# Interface mutations in a nanobody designed against a PA2169 family protein

Target, a PA2169 family four-helix-bundle protein from Flavobacterium sp.: MDIEKTIEAFNSLIVINNDRIEGYKTAEAEAKETDLKMLFSDFMETSVQNRKELVAEVKRLDGTPDEGTRVTGKFFRVWMDVKASFTGNDRKAILESCEYGENVILDNYKNILIQDHQDTNSVEQDLLNKQYALLKVDHDKVKQLIEAIEHEKRLTE

Starting binder, a 119-residue nanobody (VHH): EVQLVESGGGVVQPGGSLRLSCAASGFDLSLYTMSWVRQAPGKGPEWVSRINRSGDSTYYADSVKGRFTISRDNSKNTLYLQMNSLRPEDTALYYCARWWGFEGPLESSSQGTLVTVSS

Predicted starting complex, target first:
């Protein structure tokens, strides 16, 4: 992938990470359960670090990073659904909305990685693979928590 | 196989210090927020401390704030707990866990390391 396309791809990931930071910042503030507050703080921190690294790489390539927060269509709609879940105060519904949002960001990383698999610039691909791995860990934790709720339900039935 | 191996426990006098280590194998420690958990004799597990992936954010239970310091060395796949000003109530089996053990701090293959604080 040429430098201009790399900058565009990285800027798209900066925007998605910005949206994720804002989404989980609000989720952390609104959550009533201590473990969910800590989880959302951890997820926000993943995207803060991801954004920092992407901004640095765009600058290294002599690009202009999109350092501002802005709303995209995909993650903005997911965030609206997560906010709506807090009015129901339903732990499982909140976590299922989070899992959906985590799949959206993972799919965006995956699509860029697939399109760039023939790229000879290993630094950018290594960075994206590392960030994908971190986001995958976050996603898997959400799945684990949903499964724990479902397991408890089976034991009480 | 995912393994967490704790070490550095022992018998110390009140006011003493110990440094615990948790060596990870079978997975990349740097991908995880990590915690120390302890279990005193006859009690349930108590969360002690947590550290984020990069090591720049740390959290402590009120009972240990100012006395314990969590740290990590991701290049060595290892987590640490520096324990200063130890008290008899710190006597427990200490173990590390990925995340902070919401679902069960003893789920890993960890056996823990025993800290005994007595005169």
């Amino acid at each position: 992938m040429d430098i201009e396309k790399t900058i565009e791809a990285f800027n798209s990931l900066i925007v998605i990470n910005n949206d994720r930071i804002e989404g989980y910042k609000t989720a952390e503030a609104e959550a009533k359960e201590t473990d969910l507050k800590m989880l959302f703080s951890d997820f926000m921190e993943t995207s803060v670090q991801n954004r920092k690294e992407l901004v640095a790489e765009v600058k290294r390539l002599d690009g202009t990073p999109d350092e501002g927060t802005r709303v995209t269509g995909k993650f903005f709609r997911v965030w609206m659904d997560v906010k709506a879940s807090f009015t129901g105060n339903d732990r499982k519904a909140i976590l299922e909305s989070c899992e959906y949002g985590e799949n959206v960001i993972l799919d965006n990383y995956k699509n860029i990685l697939i399109q760039d698999h023939q790229d000879t610039n290993s630094v950018e691909q290594d960075l994206l693979n590392k960030q994908y791995a971190l986001l995958k860990v976050d996603h898997d934790k959400v799945k684990q928590l949903i499964e724990a709720i479902e397991h408890e339900k089976r034991l009480t039935e | 196989e995912v393994q967490l191996v704790e070490s550095g426990g022992g018998v110390v006098q009140p006011g003493g210090s110990l440094r615990l280590s948790c060596a990870a194998s079978g997975f990349d420690l740097s991908l995880y927020t990590m915690s120390w958990v302890r279990q005193a004799p006859g009690k349930g597990p108590e969360w002690v401390s947590r550290i984020n992936r990069s090591g720049d954010s740390t959290y402590y239970a009120d009972s240990v704030k100012g006395r314990f310091t969590i740290s990590r060395d991701n290049s060595k796949n290892t987590l640490y707990l520096q324990m200063n000003s130890l008290r008899p109530e710190d006597t427990a089996l200490y173990y590390c866990a990925r995340w902070w053990g919401f679902e069960g701090p003893l789920e890993s293959s960890s056996q823990g390391t025993l800290v005994t604080v007595s005169s």

The site lay mostly on two helical stretches of the target. One presented D35, L36, M38, L39, D42, E45 and T46, and the other A133, L134, V137, D138, K141, Q144 and L145. Helical R91 and loop residue E33 completed it.

Every structure and binding outcome described here was predicted computationally, and none was measured. Each variant was made from, and compared with, the best design so far, termed the incumbent. Mutations always refer to the binder, which is numbered sequentially rather than by an antibody scheme; CDR1 to CDR3 are its recognition loops.

## 1. F102->Y, E103->L, P105->V

Three CDR3 mutations added a hydroxyl at 102, removed the charge at 103 and replaced the rigid proline at 105. The starting design could not be placed reliably on the target, so the original residues had no assignable contacts. In the presence of these mutations, predicted binding appeared diminished. The variant's placement was also uncertain, leaving the decline unexplained, and the starting design remained the incumbent.

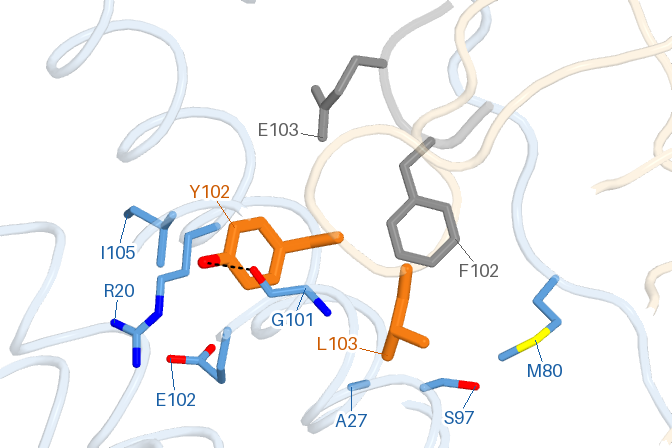
F102->Y and E103->L (old side chains gray, new orange) with target R20, A27, M80, S97, G101, E102 and I105 (blue), the old binder overlaid on the new pose. Each close-up shows one of several predicted models, with close polar atoms joined by dashes; some don't hold up in repeat predictions, and the text doesn't count them.

## 2. L31->M

In CDR1, L31, which had no assignable contacts, became methionine. What this variant did to predicted binding was improve it greatly. The binder now adopted a well-defined pose, with M31 resting against target A133, L134 and V137. The flexible, unbranched methionine may have fitted this hydrophobic helix surface better than branched leucine. The mutation was carried forward.

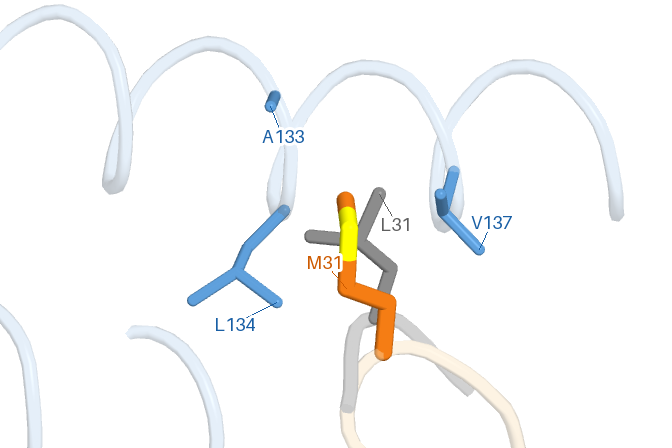
L31->M with target A133, L134 and V137.

## 3. Y59->F

Y59, on the strand leaving CDR2, had no consistent target contact, and phenylalanine removed only its hydroxyl. Modeling suggested that, upon this mutation, the binder roughly retained its affinity. F59 likewise formed no lasting contact, so the hydroxyl probably contributed little. The incumbent kept its tyrosine.

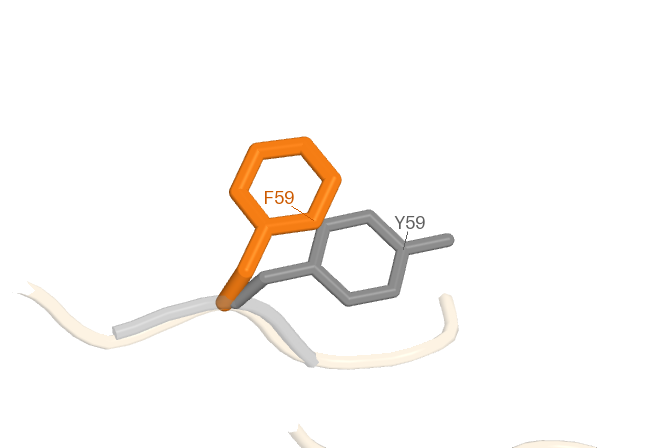
Y59->F, the old binder overlaid on the new pose, with no target residue near enough to draw.

## 4. R50->K, R53->S, P105->Q

In CDR2, R50 had formed a salt bridge with target D42, while R53 had paired with target D138, hydrogen-bonded to T46 and leaned on L134. Binder P105 had no regular partner. Carrying lysine, serine and glutamine at these positions, the binder was severely impaired in predicted binding. No reliable pose emerged, and the variant was discarded. Loss of the arginine interactions was a plausible cause, although the three mutations could not be separated.

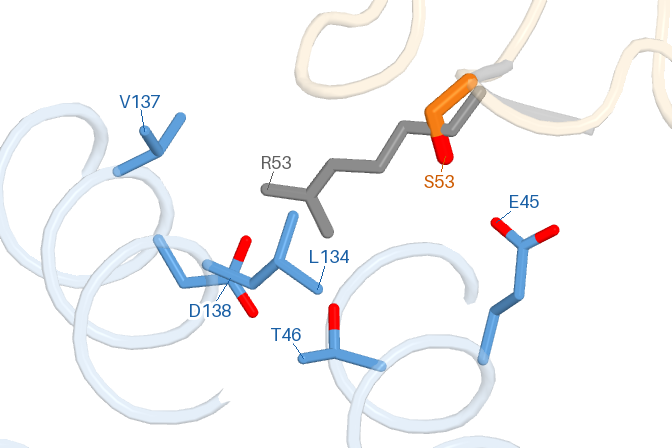
R53->S, overlaid on the earlier pose, with target E45, T46, L134, V137 and D138.

## 5. Y32->M

Methionine replaced CDR1 residue Y32, which had lain against target V137. Against the incumbent, this variant lost heavily on predicted affinity. Its position on the target became uncertain, and Y32 was kept. Although methionine is hydrophobic, it probably could not reproduce the flat, rigid ring, which may also have supported the neighboring loops.

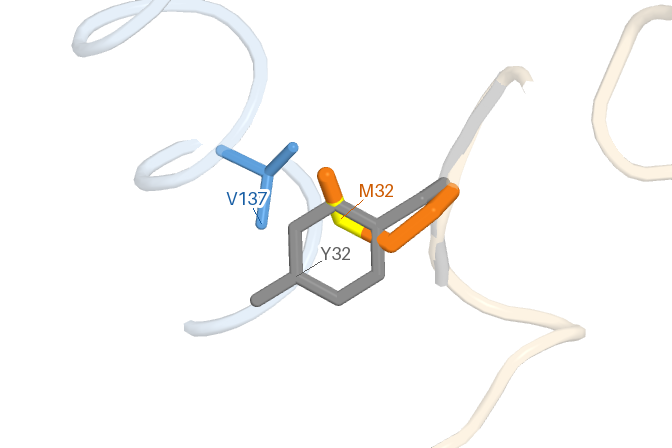
Y32->M, overlaid on the earlier pose, with target V137.

## 6. T33->G, R53->K, F102->Y

This variant altered all three CDRs. T33 had grazed target D42, R53 had engaged target T46, L134 and D138, and F102 had rested on target D35 and M38. With these mutations present, modeled binding appeared sharply diminished. No trustworthy contacts could be assigned, and the incumbent stood. Lysine preserved the charge at 53 but lacked arginine's broad hydrogen-bonding group, one possible cause alongside the other two changes.

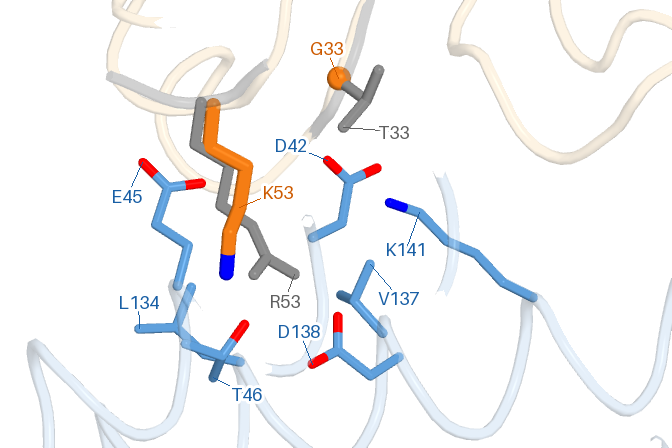
R53->K and T33->G, overlaid on the earlier pose, with target D42, E45, T46, L134, V137, D138 and K141.

## 7. R53->Y, G104->V, P105->T

Tyrosine replaced the arginine that paired with target D138. In CDR3, G104 had brushed target A148, and P105 had no persistent contact. The effect of this variant on computed binding was to reduce it greatly. It lacked a dependable pose and was dropped. Neutral tyrosine could not form the salt bridge, a likely liability, though the CDR3 mutations may also have contributed.

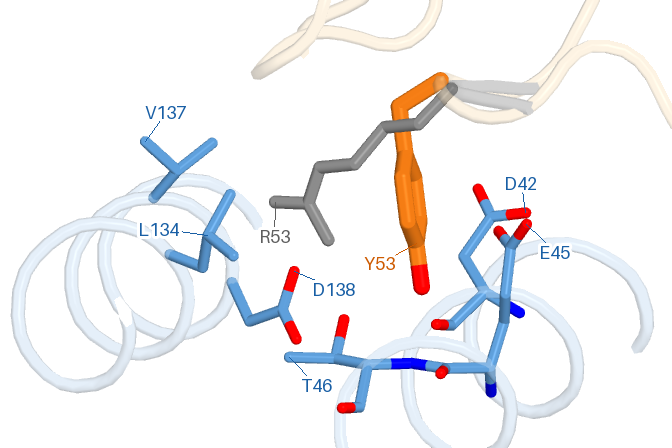
R53->Y, overlaid on the earlier pose, with target D42, E45, T46, L134, V137 and D138.

## 8. R53->A

R53 alone was shortened to alanine, removing the side chain that had reached target T46, L134 and D138. Modeling suggested that the binder lost much of its affinity. It no longer settled convincingly on the target, and R53 was retained. This variant isolated the importance of the arginine, which probably anchored CDR2 by linking the two helices of the site.

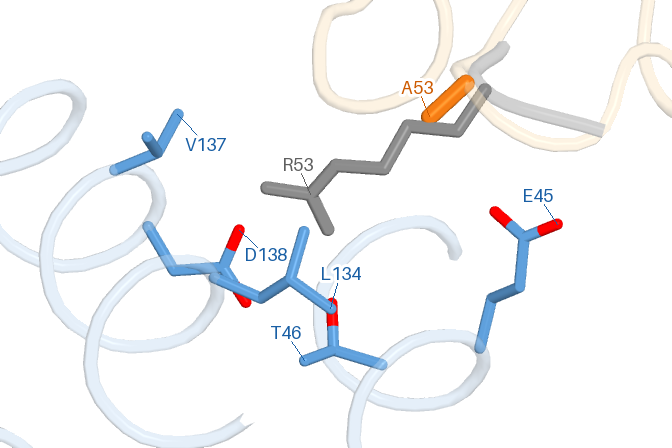
R53->A, overlaid on the earlier pose, with target E45, T46, L134, V137 and D138.

## 9. Y32->M, T33->Q, R53->F

Before mutation, Y32 had contacted target V137, T33 had lightly touched target D42, and R53 had bridged target T46, L134 and D138. Carrying all three replacements, the binder was greatly impaired in modeled binding. No credible pose remained, and none of the mutations was kept. Y32->M and removal of R53 had each been damaging alone, so the effect of Q33 could not be judged.

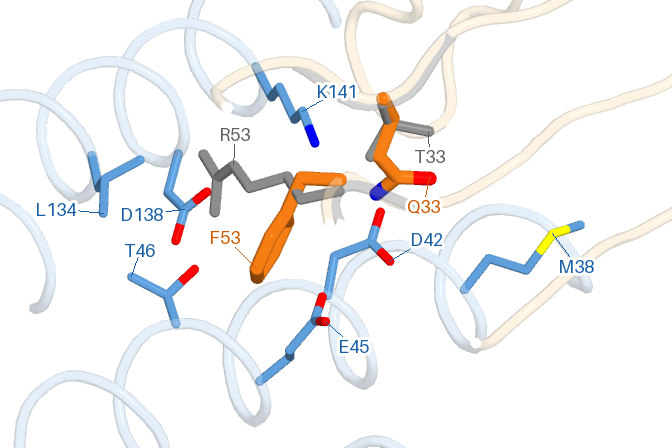
R53->F and T33->Q, overlaid on the earlier pose, with target M38, D42, E45, T46, L134, D138 and K141.

## 10. R53->I, S54->V, G104->L

Aliphatic residues replaced R53, the partner of target D138; S54, which had no stable contact; and G104, which had skimmed target A148. Against the incumbent, the variant lost by a wide margin on predicted affinity. Its pose was unresolved, and it was set aside. Isoleucine presumably could not substitute for arginine's polar interactions, although the other mutations were not tested separately.

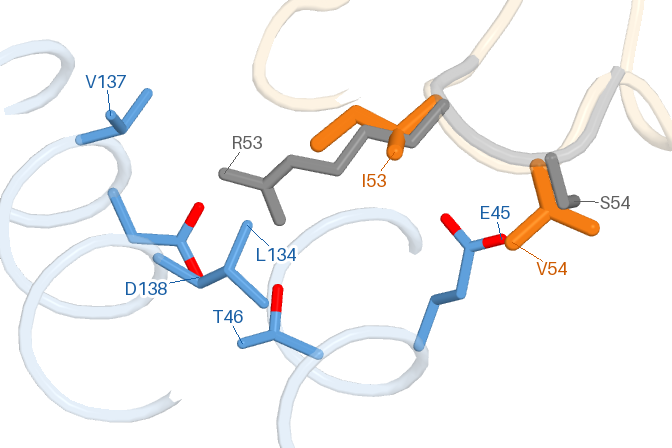
R53->I and S54->V, overlaid on the earlier pose, with target E45, T46, L134, V137 and D138.

## 11. D56->S, G101->P, G104->V

In CDR2, D56 had held a negative charge close to target E45. In CDR3, G101 had no consistent partner, and G104 only just reached target A148. In the presence of the three mutations, predicted binding appeared enhanced.

S56 lightly touched target E45, P101 packed against target L145, and V104 made no lasting contact. Elsewhere, binder W99 gained contact with target M38, and binder F102 with target R91. Serine probably relieved charge repulsion, and proline may have stiffened CDR3 while adding nonpolar surface. No single mutation could be credited, and all three were carried forward.

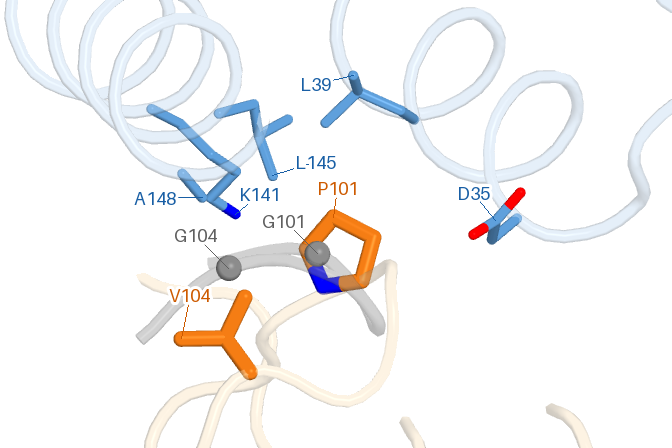
G101->P and G104->V with target D35, L39, K141, L145 and A148.

## 12. P101->Y

The proline lying against target L145 was exchanged for tyrosine. What this did to predicted binding, relative to the incumbent, was reduce it sharply. Y101 found no stable partner, and the pose shifted. Binder T33, N52 and W99 gained packing against target D42, E45 and F43, respectively. However, R53 lost its hydrogen bond to the target L134 backbone, W99 left target M38, and W100 left target Q144. The compact proline apparently supported a loop arrangement that bulky tyrosine could not, and P101 stayed.

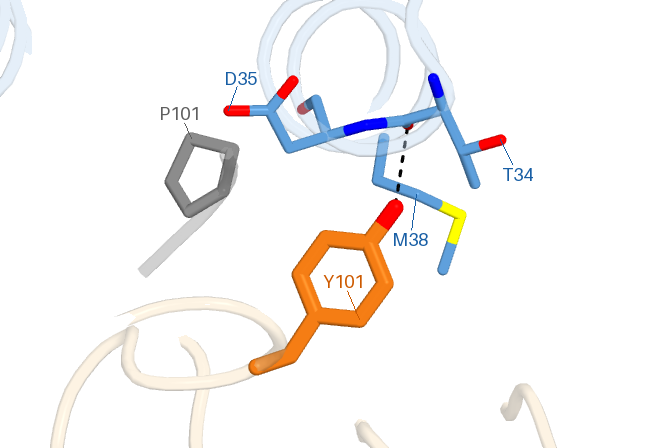
P101->Y, the old binder overlaid on the new pose, with target T34, D35 and M38.

## 13. Y59->F

This mutation recurred in an incumbent whose Y59 now contacted target M38. Modeling suggested that the binder retained about the same affinity. F59 met M38 as well, implying that the ring supplied the contact and the hydroxyl was dispensable. The mutation was not adopted.

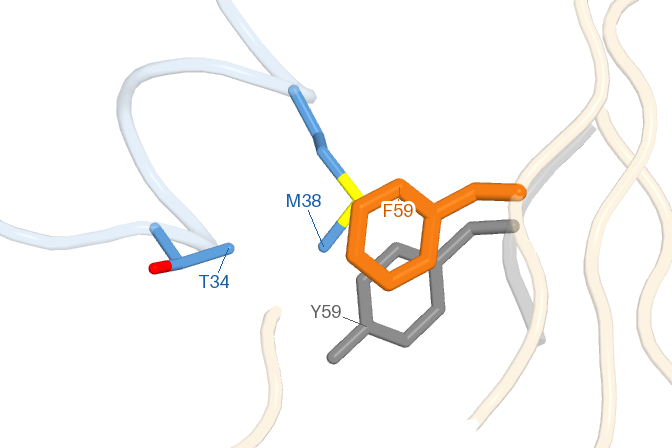
Y59->F with target T34 and M38.

## 14. T33->N

T33, which by now hydrogen-bonded to target D42, became asparagine. Carrying this mutation, the binder was strongly impaired in computed binding. It could not be positioned with confidence, and T33 was kept. Asparagine can also donate hydrogen bonds, so the position probably depended on threonine's particular reach and shape.

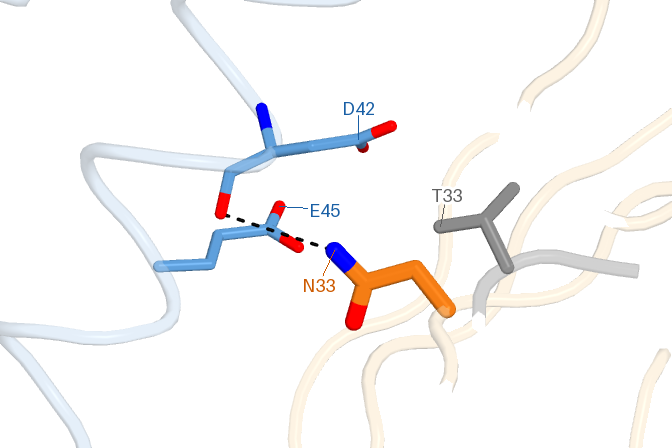
T33->N with target D42 and E45.

## 15. Y32->W, R50->L, F102->D

Y32 had contacted target V137, and R50 had paired with target D42 while lying against M38. F102 had packed among target D35, L36, R91 and L145, its backbone hydrogen-bonded to D35. Against the incumbent, the triple variant lost heavily on modeled affinity. It yielded no reliable pose and was rejected. Added bulk at 32, the missing salt bridge at 50 and a new acid near target D35 were all plausible causes.

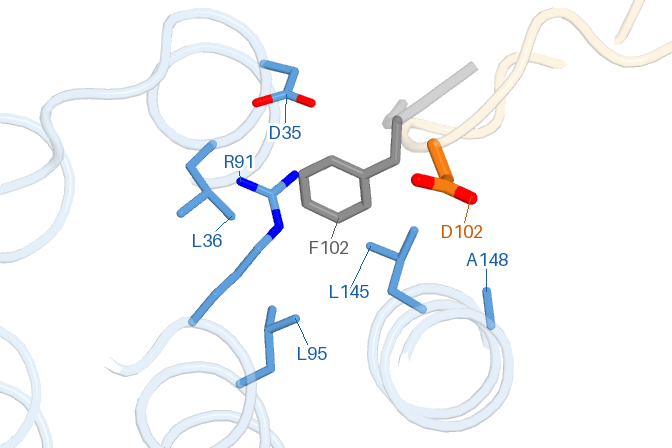
F102->D, overlaid on the earlier pose, with target D35, L36, R91, L95, L145 and A148.

## 16. F102->Q

Neutral, polar glutamine replaced the phenylalanine that had contacted target D35, L36, R91 and L145. In its presence, predicted binding appeared essentially unaffected. Q102 kept only the contact with L145, suggesting that the aromatic ring mattered less than its extensive packing implied. The incumbent retained F102.

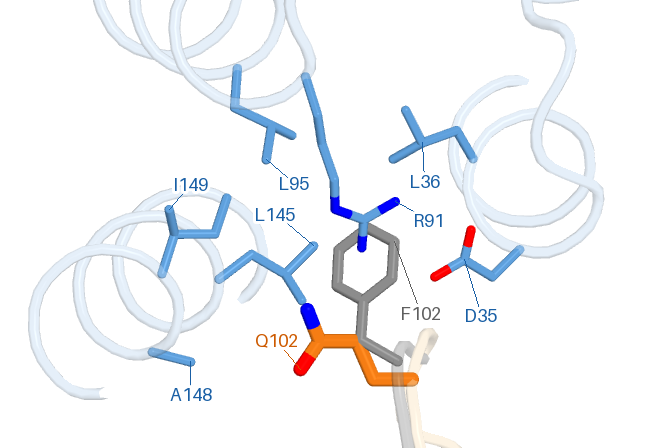
F102->Q with target D35, L36, R91, L95, L145, A148 and I149.

## 17. L106->I

L106, a CDR3 residue with no persistent target contact, became its isomer isoleucine. The effect on predicted binding was to improve it, and the variant became the incumbent. I106 also lacked a steady partner, so contacts did not explain the gain. An indirect effect on loop conformation was possible.

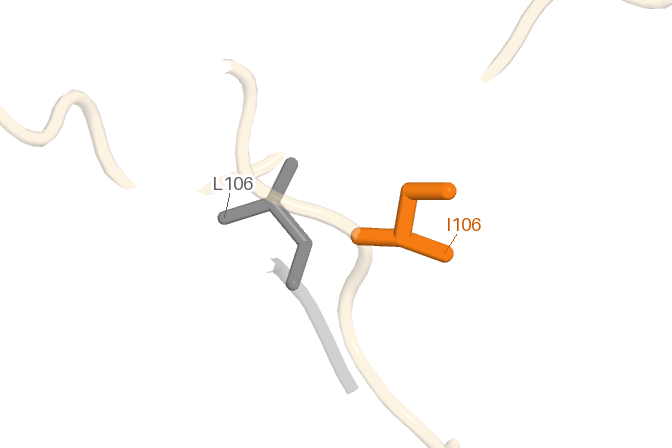
L106->I, with no target residue near enough to draw.

## Final design and interface requirements

The best design combined L31->M, D56->S, G101->P, G104->V and L106->I. It had a confidently modeled interface and far surpassed the starting design in predicted binding.

Final sequence: EVQLVESGGGVVQPGGSLRLSCAASGFDLSMYTMSWVRQAPGKGPEWVSRINRSGSSTYYADSVKGRFTISRDNSKNTLYLQMNSLRPEDTALYYCARWWPFEVPIESSSQGTLVTVSS

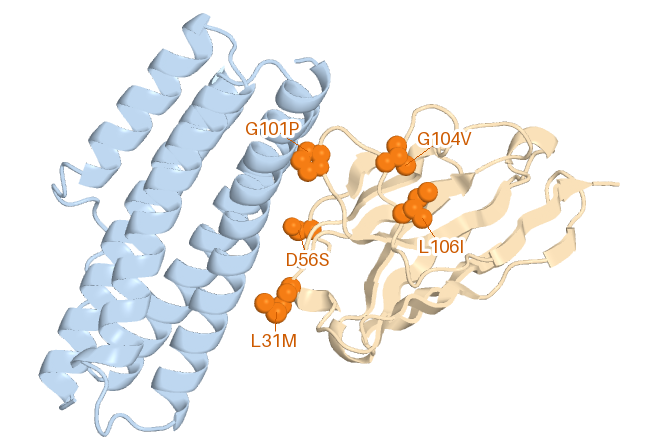
The final complex, with the target pale blue, the binder pale orange and side chains that differ from the start as orange spheres.

The predictions favored a binder that met the target's acids with arginines and small hydrogen-bond donors. Binder R53 paired with target D138 and bonded to T46, while binder T33 and R50 engaged target D42; single mutations supported the importance of R53 and T33. Neutral binder residues N52, S54 and S56 all hydrogen-bonded to target E45 in the final model.

On the nonpolar surfaces, the predictions favored methionine at 31 against target A133 and L134, tyrosine at 32 against V137, and compact proline at 101 against L145. Binder W99 covered target D35, M38 and L39, and binder W100 covered target K141, Q144 and L145, though neither tryptophan was varied. Position 59 tolerated phenylalanine, 102 tolerated glutamine, and isoleucine was preferred to leucine at 106.

The models argued against replacing R53, and against methionine at 32, asparagine at 33 or tyrosine at 101. More tentatively, because the evidence came from combined mutations, they disfavored losing R50 or placing acidic side chains beside target E45 or D35.